Q: The target is a bacterial cytoplasmic protein: MGIKELLPIGSVVLLEGGEKKLMIFGIKQTADDVEYDYIGVIYPEGNLGNDQGQFFFQHEDIKEVIFKGYEDDERENFIGRLADFYAKQG

The starting binder is a nanobody, numbered sequentially: QVQLVESVGGLVQPGDSLRLSCAASGPGVDEYVLAWFRQVPGKEREFVSHINSDGISAYADSVEGRFTISRDSAKRTVYLQMNTLAPEDTAAYYCAATVGVGGRILRPANILSWGQGTLVTVSS

Backbone model:
């Protein structure tokens, strides 16, 4: 899956096998030497000041996109720079 | 709050099978995801498997195909069937409970309640 095809932060998703929704607040996050497409907070609680309600997942884990987050030129510029970074990664 | 009590583990030979169970009780337990983690001394707890209230399961790559998680809602019990055991499966196994967000993995930080752990030893 290409970098430009990642969901914007603020997107709300339901994962395969899940009943609680997550809101995406980060992309391309690394934990324990594994890179994940997303990190999300539990919806509607959000960030409660610890990482208990924060979950790492891949795009393929998403069963449903409930709400696609806000997109504008600033976001498009950012995702373009990120895509360039991954293209130059050696 | 949810209470979790694992069955007694065991000492087995490579290639053997072993089944763990975990009795779960407390408010809201029927809606929680139940999970198994394991821990080798000196290392962090490692995700093994989880199962939601509808019976949908996921596994760590290292155990997929060998381990099966299952759940009996009437008995409020989660099971881990461990087949083709190898020395690298030696660990303390923990029953765990958390909110049902789904996905393929859980981190120890995500867990709301832990059992006390039970030792499984696979002799070399």
């Amino acid at each position: 899956m290409g970098i430009k095809e990642l969901l914007p932060i603020g997107s709300v998703v339901l994962l395969e096998g899940g009943e609680k929704k997550l809101m995406i607040f980060g992309i391309k996050q690394t934990a324990d030497d594994v890179e994940y497409d997303y990190i999300g907070v539990i919806y509607p609680e959000g960030n409660l000041g610890n990482d208990q309600g924060q979950f790492f997942f891949q795009h393929e884990d998403i069963k449903e996109v409930i709400f696609k987050g806000y997109e504008d030129d600033e976001r498009e510029n950012f995702i373009g720079r990120l895509a360039d970074f991954y293209a130059k990664q050696g | 709050q949810v209470q979790l009590v694992e069955s007694v583990g065991g000492l087995v030979q490579p290639g053997d099978s072993l089944r763990l169970s975990c009795a779960a009780s407390g408010p809201g337990v029927d809606e929680y995801v139940l999970a198994w983690f394991r821990q080798v001394p000196g290392k962090e707890r490692e995700f093994v498997s989880h199962i939601n209230s509808d019976g949908i399961s996921a596994y760590a790559d290292s155990v997929e195909g060998r381990f099966t998680i299952s759940r009996d809602s009437a008995k409020r019990t989660v099971y881990l069937q461990m087949n083709t055991l190898a020395p690298e499966d030696t660990a303390a196994y923990y029953c765990a409970a958390t909110v049902g967000v789904g996905g393929r993995i859980l981190r120890p930080a995500n867990i709301l309640s832990w059992g006390q752990g039970t030792l499984v030893t696979v002799s070399s």

All structures and binding effects here come from a model's assessment of predicted interfaces, not from measurement.

What does S53A+N110A do?

A: It is expected to hurt badly, and the model finds no convincing way to dock it. In the starting binder, Ser53 hydrogen-bonds to target Glu19, while Asn110 bonds to the backbone of target Gln52 and Gln54. Alanine side chains can make none of these bonds.

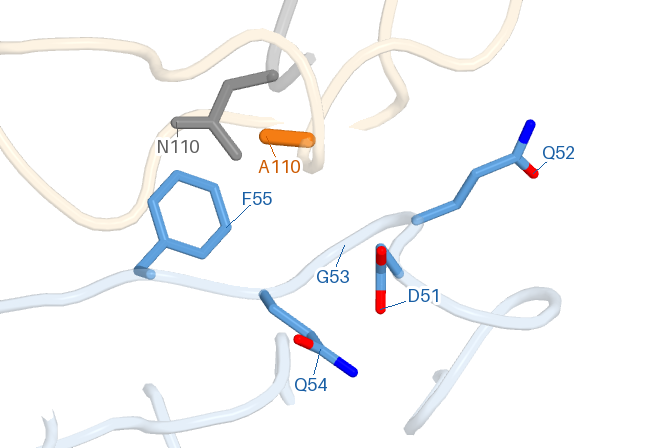
N110A near target Gln52, Gln54 and Phe55, with the old side chain gray, the new one orange and the target blue. The close-ups each come from a single predicted structure, whose polar contacts are dashed; a bond that most other predictions lack is treated as absent in the text.

Q: What about V101I+R107K+A109S?

A: The modelled interface deteriorates sharply, leaving no reliable pose. Binder Val101 rests on target Leu22 and Phe55, and binder Ala109 only grazes the surface. Binder Arg107 forms a salt bridge with target Asp51 and bonds to nearby backbone. Lysine may not reproduce that network, though no replacement is isolated.

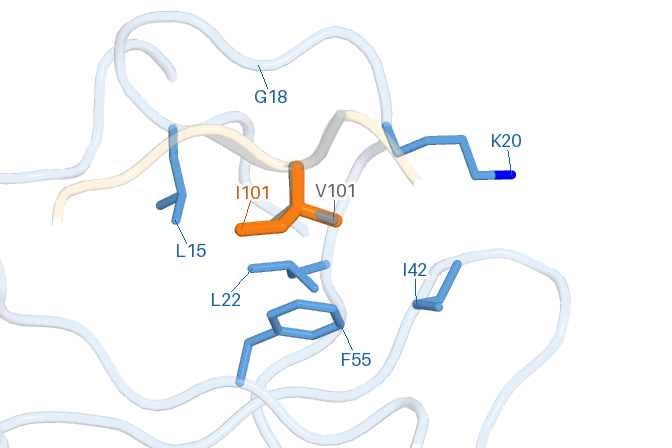
V101I beside target Leu22, Ile42 and Phe55.

Q: And V101F+G102N?

A: This is expected to hurt greatly, and the binder's placement becomes uncertain. Phenylalanine may be too large for the spot on target Leu22 and Phe55. Binder Gly102 skims target Leu15 through Gly18, where a side chain might also crowd the loop.

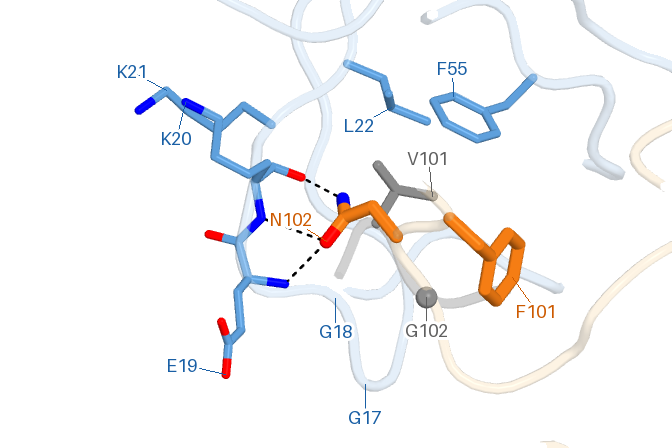
V101F+G102N near target Gly17, Gly18, Leu22 and Phe55.

Q: How does G102F+N110D fare?

A: The modelled interface deteriorates severely, with no dependable pose. The binder gains a ring where it had flexible glycine. Its Asp110 also lacks the amide that lets asparagine donate hydrogen bonds to the target backbone. Either could be responsible.

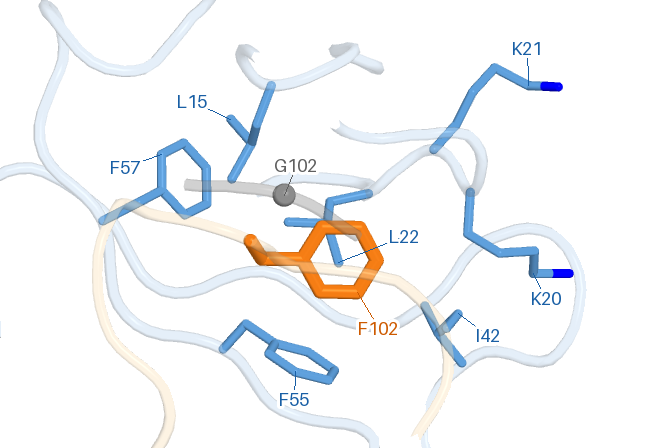
G102F laid onto the parent's pose, near target Leu15, Leu22 and Phe55.

Q: What happens with G100P+A109P?

A: The modelled interface improves, and this design becomes the parent, the base for further steps. Binder Pro100 keeps glycine's backbone bonding with target Glu19 and Lys20 and now also packs against both. Binder Pro109 nestles against target Ala31, Tyr36 and Phe56, much more contact than alanine made. The prolines may also stiffen the CDR3 loop usefully. The gain comes although binder Asn52, Ser53 and Ile56 lose their contacts with target Gly17 and Glu19.

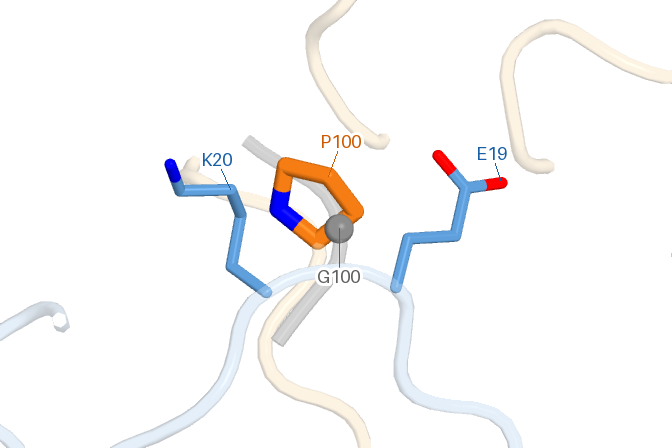
G100P beside target Glu19 and Lys20.

Q: What comes of D54H+V101I+R104K?

A: It is expected to help, and all three replacements pass into the parent. Binder Asp54 put a negative charge near target Glu19, whereas histidine hydrogen-bonds to it, a plausible source of the gain. Binder Ile101 keeps valine's contacts with target Leu22 and Phe55, so isoleucine is tolerable here despite the second step. Binder Lys104 gives up arginine's bond to the backbone of target Glu60 but still lies against that residue.

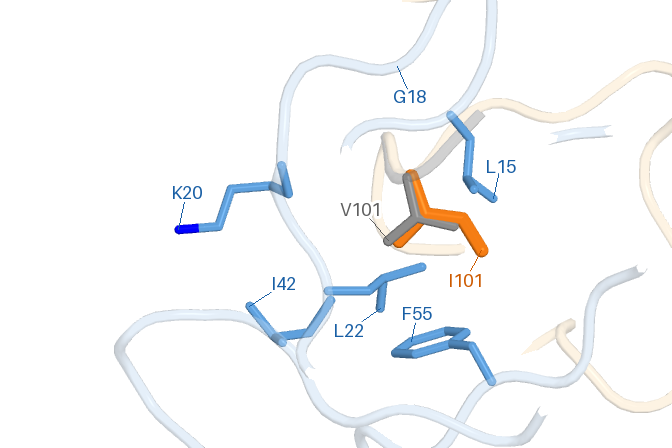
V101I among target Lys20, Leu22 and Phe55.

Q: And V99S+P100A?

A: The modelled interface deteriorates greatly. Binder Val99 sits against target Lys20, Ile42 and Phe55, but small, polar serine only brushes Phe55. Binder Ala100 keeps the backbone bonds yet stops packing on target Lys20, and binder Lys104 lets go of target Glu60 and Asp61. Lost nonpolar contact probably matters.

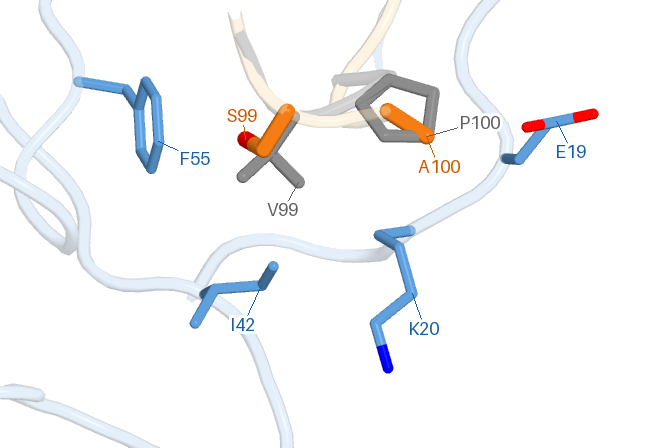
V99S+P100A near target Glu19, Lys20, Ile42 and Phe55.

Q: What does V99T+K104T+P109Y do?

A: It is expected to hurt badly, and no credible pose emerges. Binder Thr99 brings a hydroxyl to a largely nonpolar patch, and Thr104 is shorter than the lysine reaching target Glu60. Tyrosine may not fit where binder Pro109 meets target Ala31, Tyr36 and Phe56.

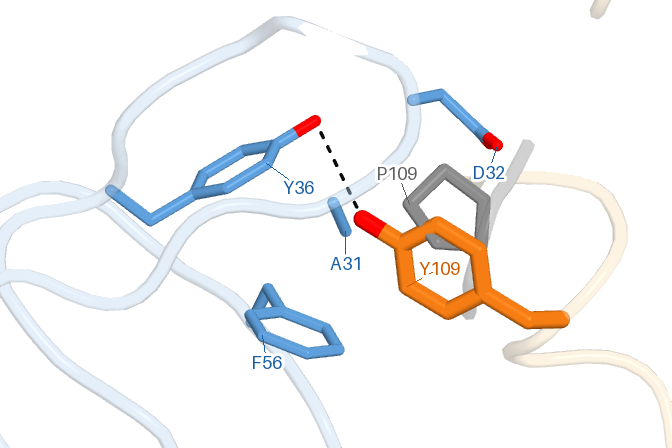
P109Y near target Ala31, Tyr36 and Phe56.

Q: How about V99E+I101W+K104H?

A: The modelled interface deteriorates drastically, with no settled placement. The binder's two aliphatic contacts with target Phe55 become a charged group and a bulky ring, both plausibly poor fits. Its mostly neutral His104 may also suit the target's acidic Glu60 and Asp61 less than lysine does.

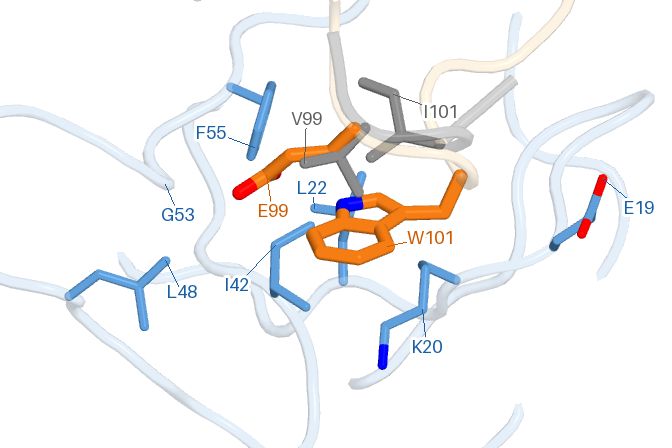
V99E+I101W laid onto the parent's pose, near target Leu22, Ile42 and Phe55.

Q: And G102T+N110W?

A: This is expected to hurt severely, and the model cannot place the binder with confidence. In the parent, binder Asn110 lies on target Phe55 and bonds to the backbone of Phe56. Tryptophan is probably too large for that role, and branched threonine may restrict the binder's loop at Gly102.

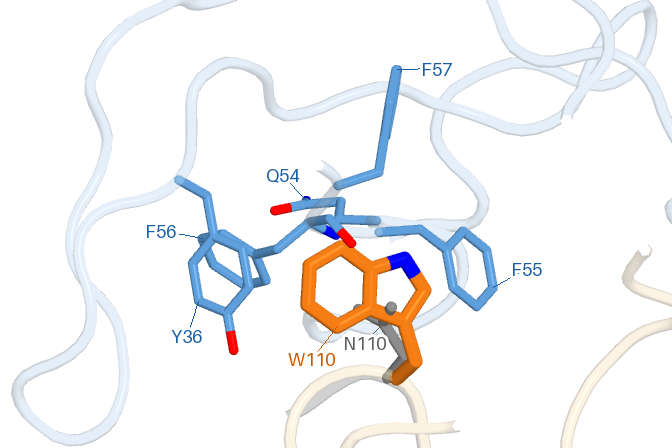
N110W laid onto the parent's pose, near target Tyr36, Phe55 and Phe56.

Q: What happens with A58K+I105R?

A: The modelled interface improves, making this the new parent. Direct contacts explain little. Neither binder position touches the target steadily in the previous parent, Lys58 still does not, and Arg105 only grazes target Asp61. Binder Lys104 does gain a salt bridge with target Glu16, and extra positive charge may suit this acidic surface.

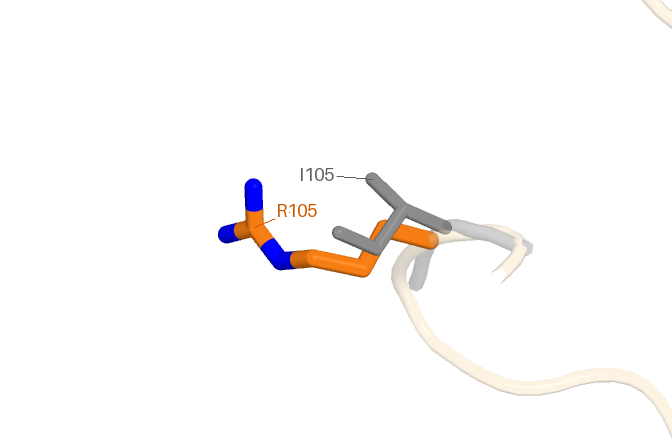
I105R, with no target residue close enough to be drawn.

Q: What about I101E+K104H+N110D?

A: It is expected to hurt greatly, and no trustworthy pose remains. The binder brings acids to positions that touch target Phe55 and gives up the lysine paired with target Glu16. Both burying charge and becoming more negative are likely to be costly here.

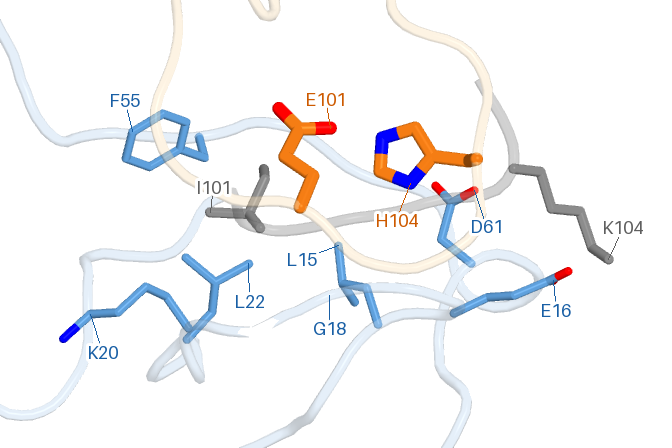
I101E+K104H laid onto the parent's pose, near target Glu16, Leu22, Phe55 and Asp61.

Q: How does G102Q+L112N fare?

A: The modelled interface deteriorates sharply, leaving the docking unresolved. Binder Leu112 covers target Gln52 and Phe55, which polar asparagine would probably do less well. Binder Gly102 may need to stay small, but it is never replaced alone.

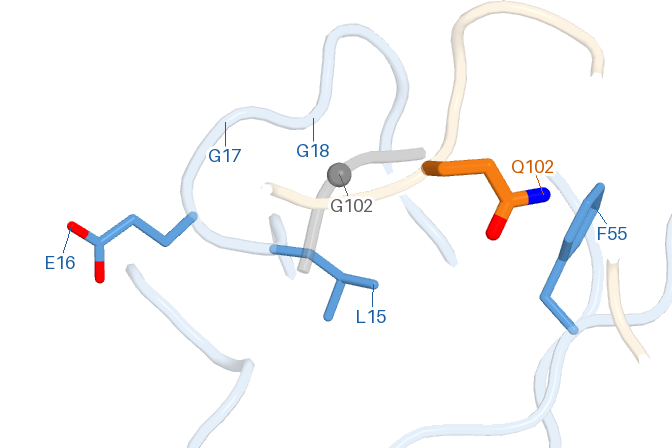
G102Q near target Leu15, Glu16, Gly17 and Gly18.

Q: And N52F+G103R?

A: It is expected to hurt badly, despite new contacts. Binder Phe52 lies against target Glu19, which asparagine only brushed. Binder Arg103 keeps glycine's backbone bond with target Glu16 and adds contact with Gly17. However, binder Lys104 loses its hold on target Glu16, Glu60 and Asp61, which may outweigh those additions.

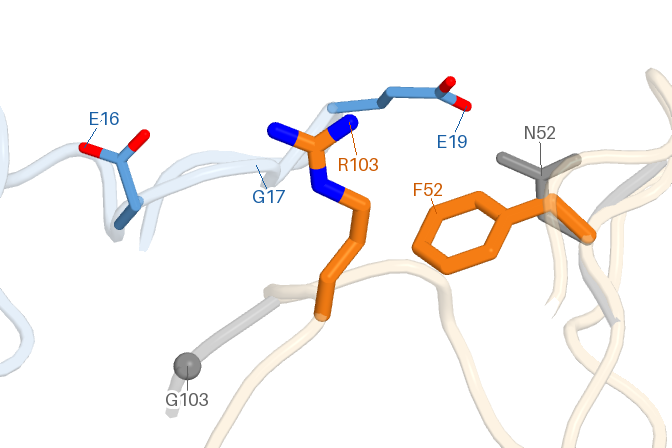
N52F+G103R near target Glu16, Gly17 and Glu19, with the old binder laid onto the new pose.

Q: What does N52S+P100G do?

A: The modelled interface deteriorates greatly, with no convincing pose. Binder Asn52 hardly reaches target Glu19, so suspicion falls more on losing Pro100, with its rigidity and its packing on target Glu19 and Lys20. The starting binder docks with glycine there, so context probably matters too.

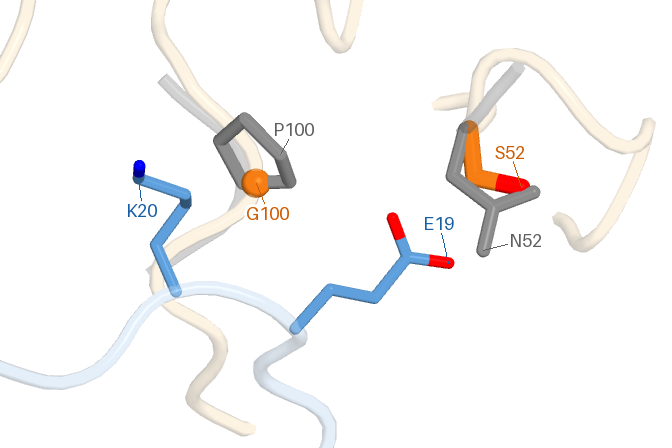
N52S+P100G near target Glu19 and Lys20.

Q: What comes of K104R+R107F?

A: This is expected to hurt severely. Binder Arg104 trades lysine's salt bridge with target Glu16 for bridges with Glu60 and Asp61. Binder Phe107 still leans on target Tyr36 but cannot pair with Asp61, as Arg107 does in the parent. Earlier parents carry Arg104, so position 107 is the likelier cause, though this is not isolated.

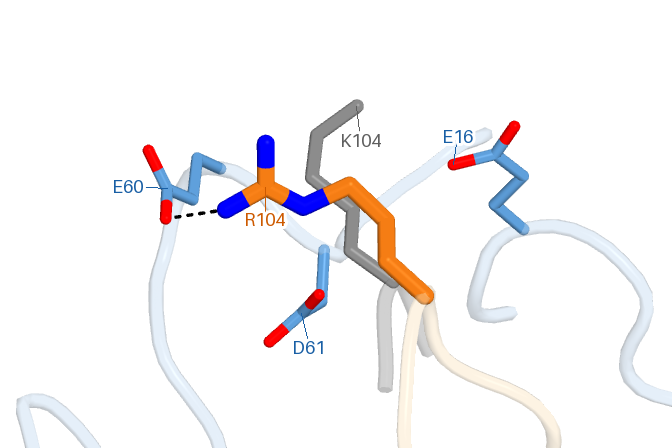
K104R among target Glu16, Glu60 and Asp61.

Q: And I101Q+K104Y?

A: The modelled interface deteriorates drastically, and the binder has no reliable placement. Glutamine puts a polar group where binder Ile101 meets target Leu22 and Phe55, and tyrosine cannot form binder Lys104's salt bridge with target Glu16. Both losses may contribute.

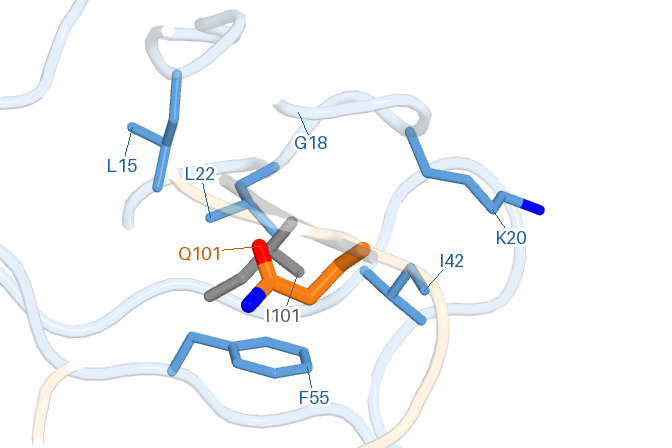
I101Q near target Leu22, Ile42 and Phe55.

Q: Which design comes out best overall?

A: The one combining G100P+A109P, D54H+V101I+R104K and A58K+I105R. Its interface is confidently modelled and is predicted to be far better than the starting one.

Its sequence is: QVQLVESVGGLVQPGDSLRLSCAASGPGVDEYVLAWFRQVPGKEREFVSHINSHGISKYADSVEGRFTISRDSAKRTVYLQMNTLAPEDTAAYYCAATVPIGGKRLRPPNILSWGQGTLVTVSS

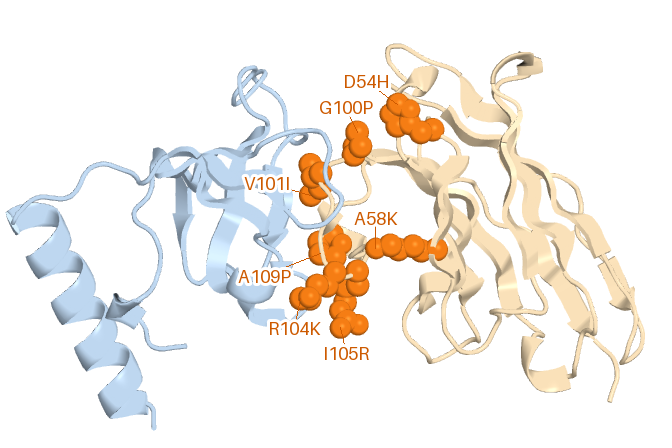
The final complex, with the target pale blue, the binder pale orange and the side chains that differ from the start as orange spheres.

Q: What does this target want from a binder?

A: The predictions favor a CDR3 that covers the target's nonpolar patch around Leu22, Ile42 and Phe55 with medium aliphatic side chains: binder Val99, Ile101 and Leu112. They favor binder Pro100 against target Glu19 and Lys20, Pro109 against target Ala31, Tyr36 and Phe56, and Asn110 bonding to the target backbone.

At the acidic rim, they favor binder Lys104 for target Glu16, Arg107 for target Asp61, and His54 in CDR2 as a hydrogen-bond partner for target Glu19.

They disfavor polar, acidic or bulky replacements over the nonpolar patch, loss of positive charge at binder positions 104 and 107, and side chains in place of binder Gly102 or Gly103. Every step changes several residues, so these preferences for single positions remain inferences.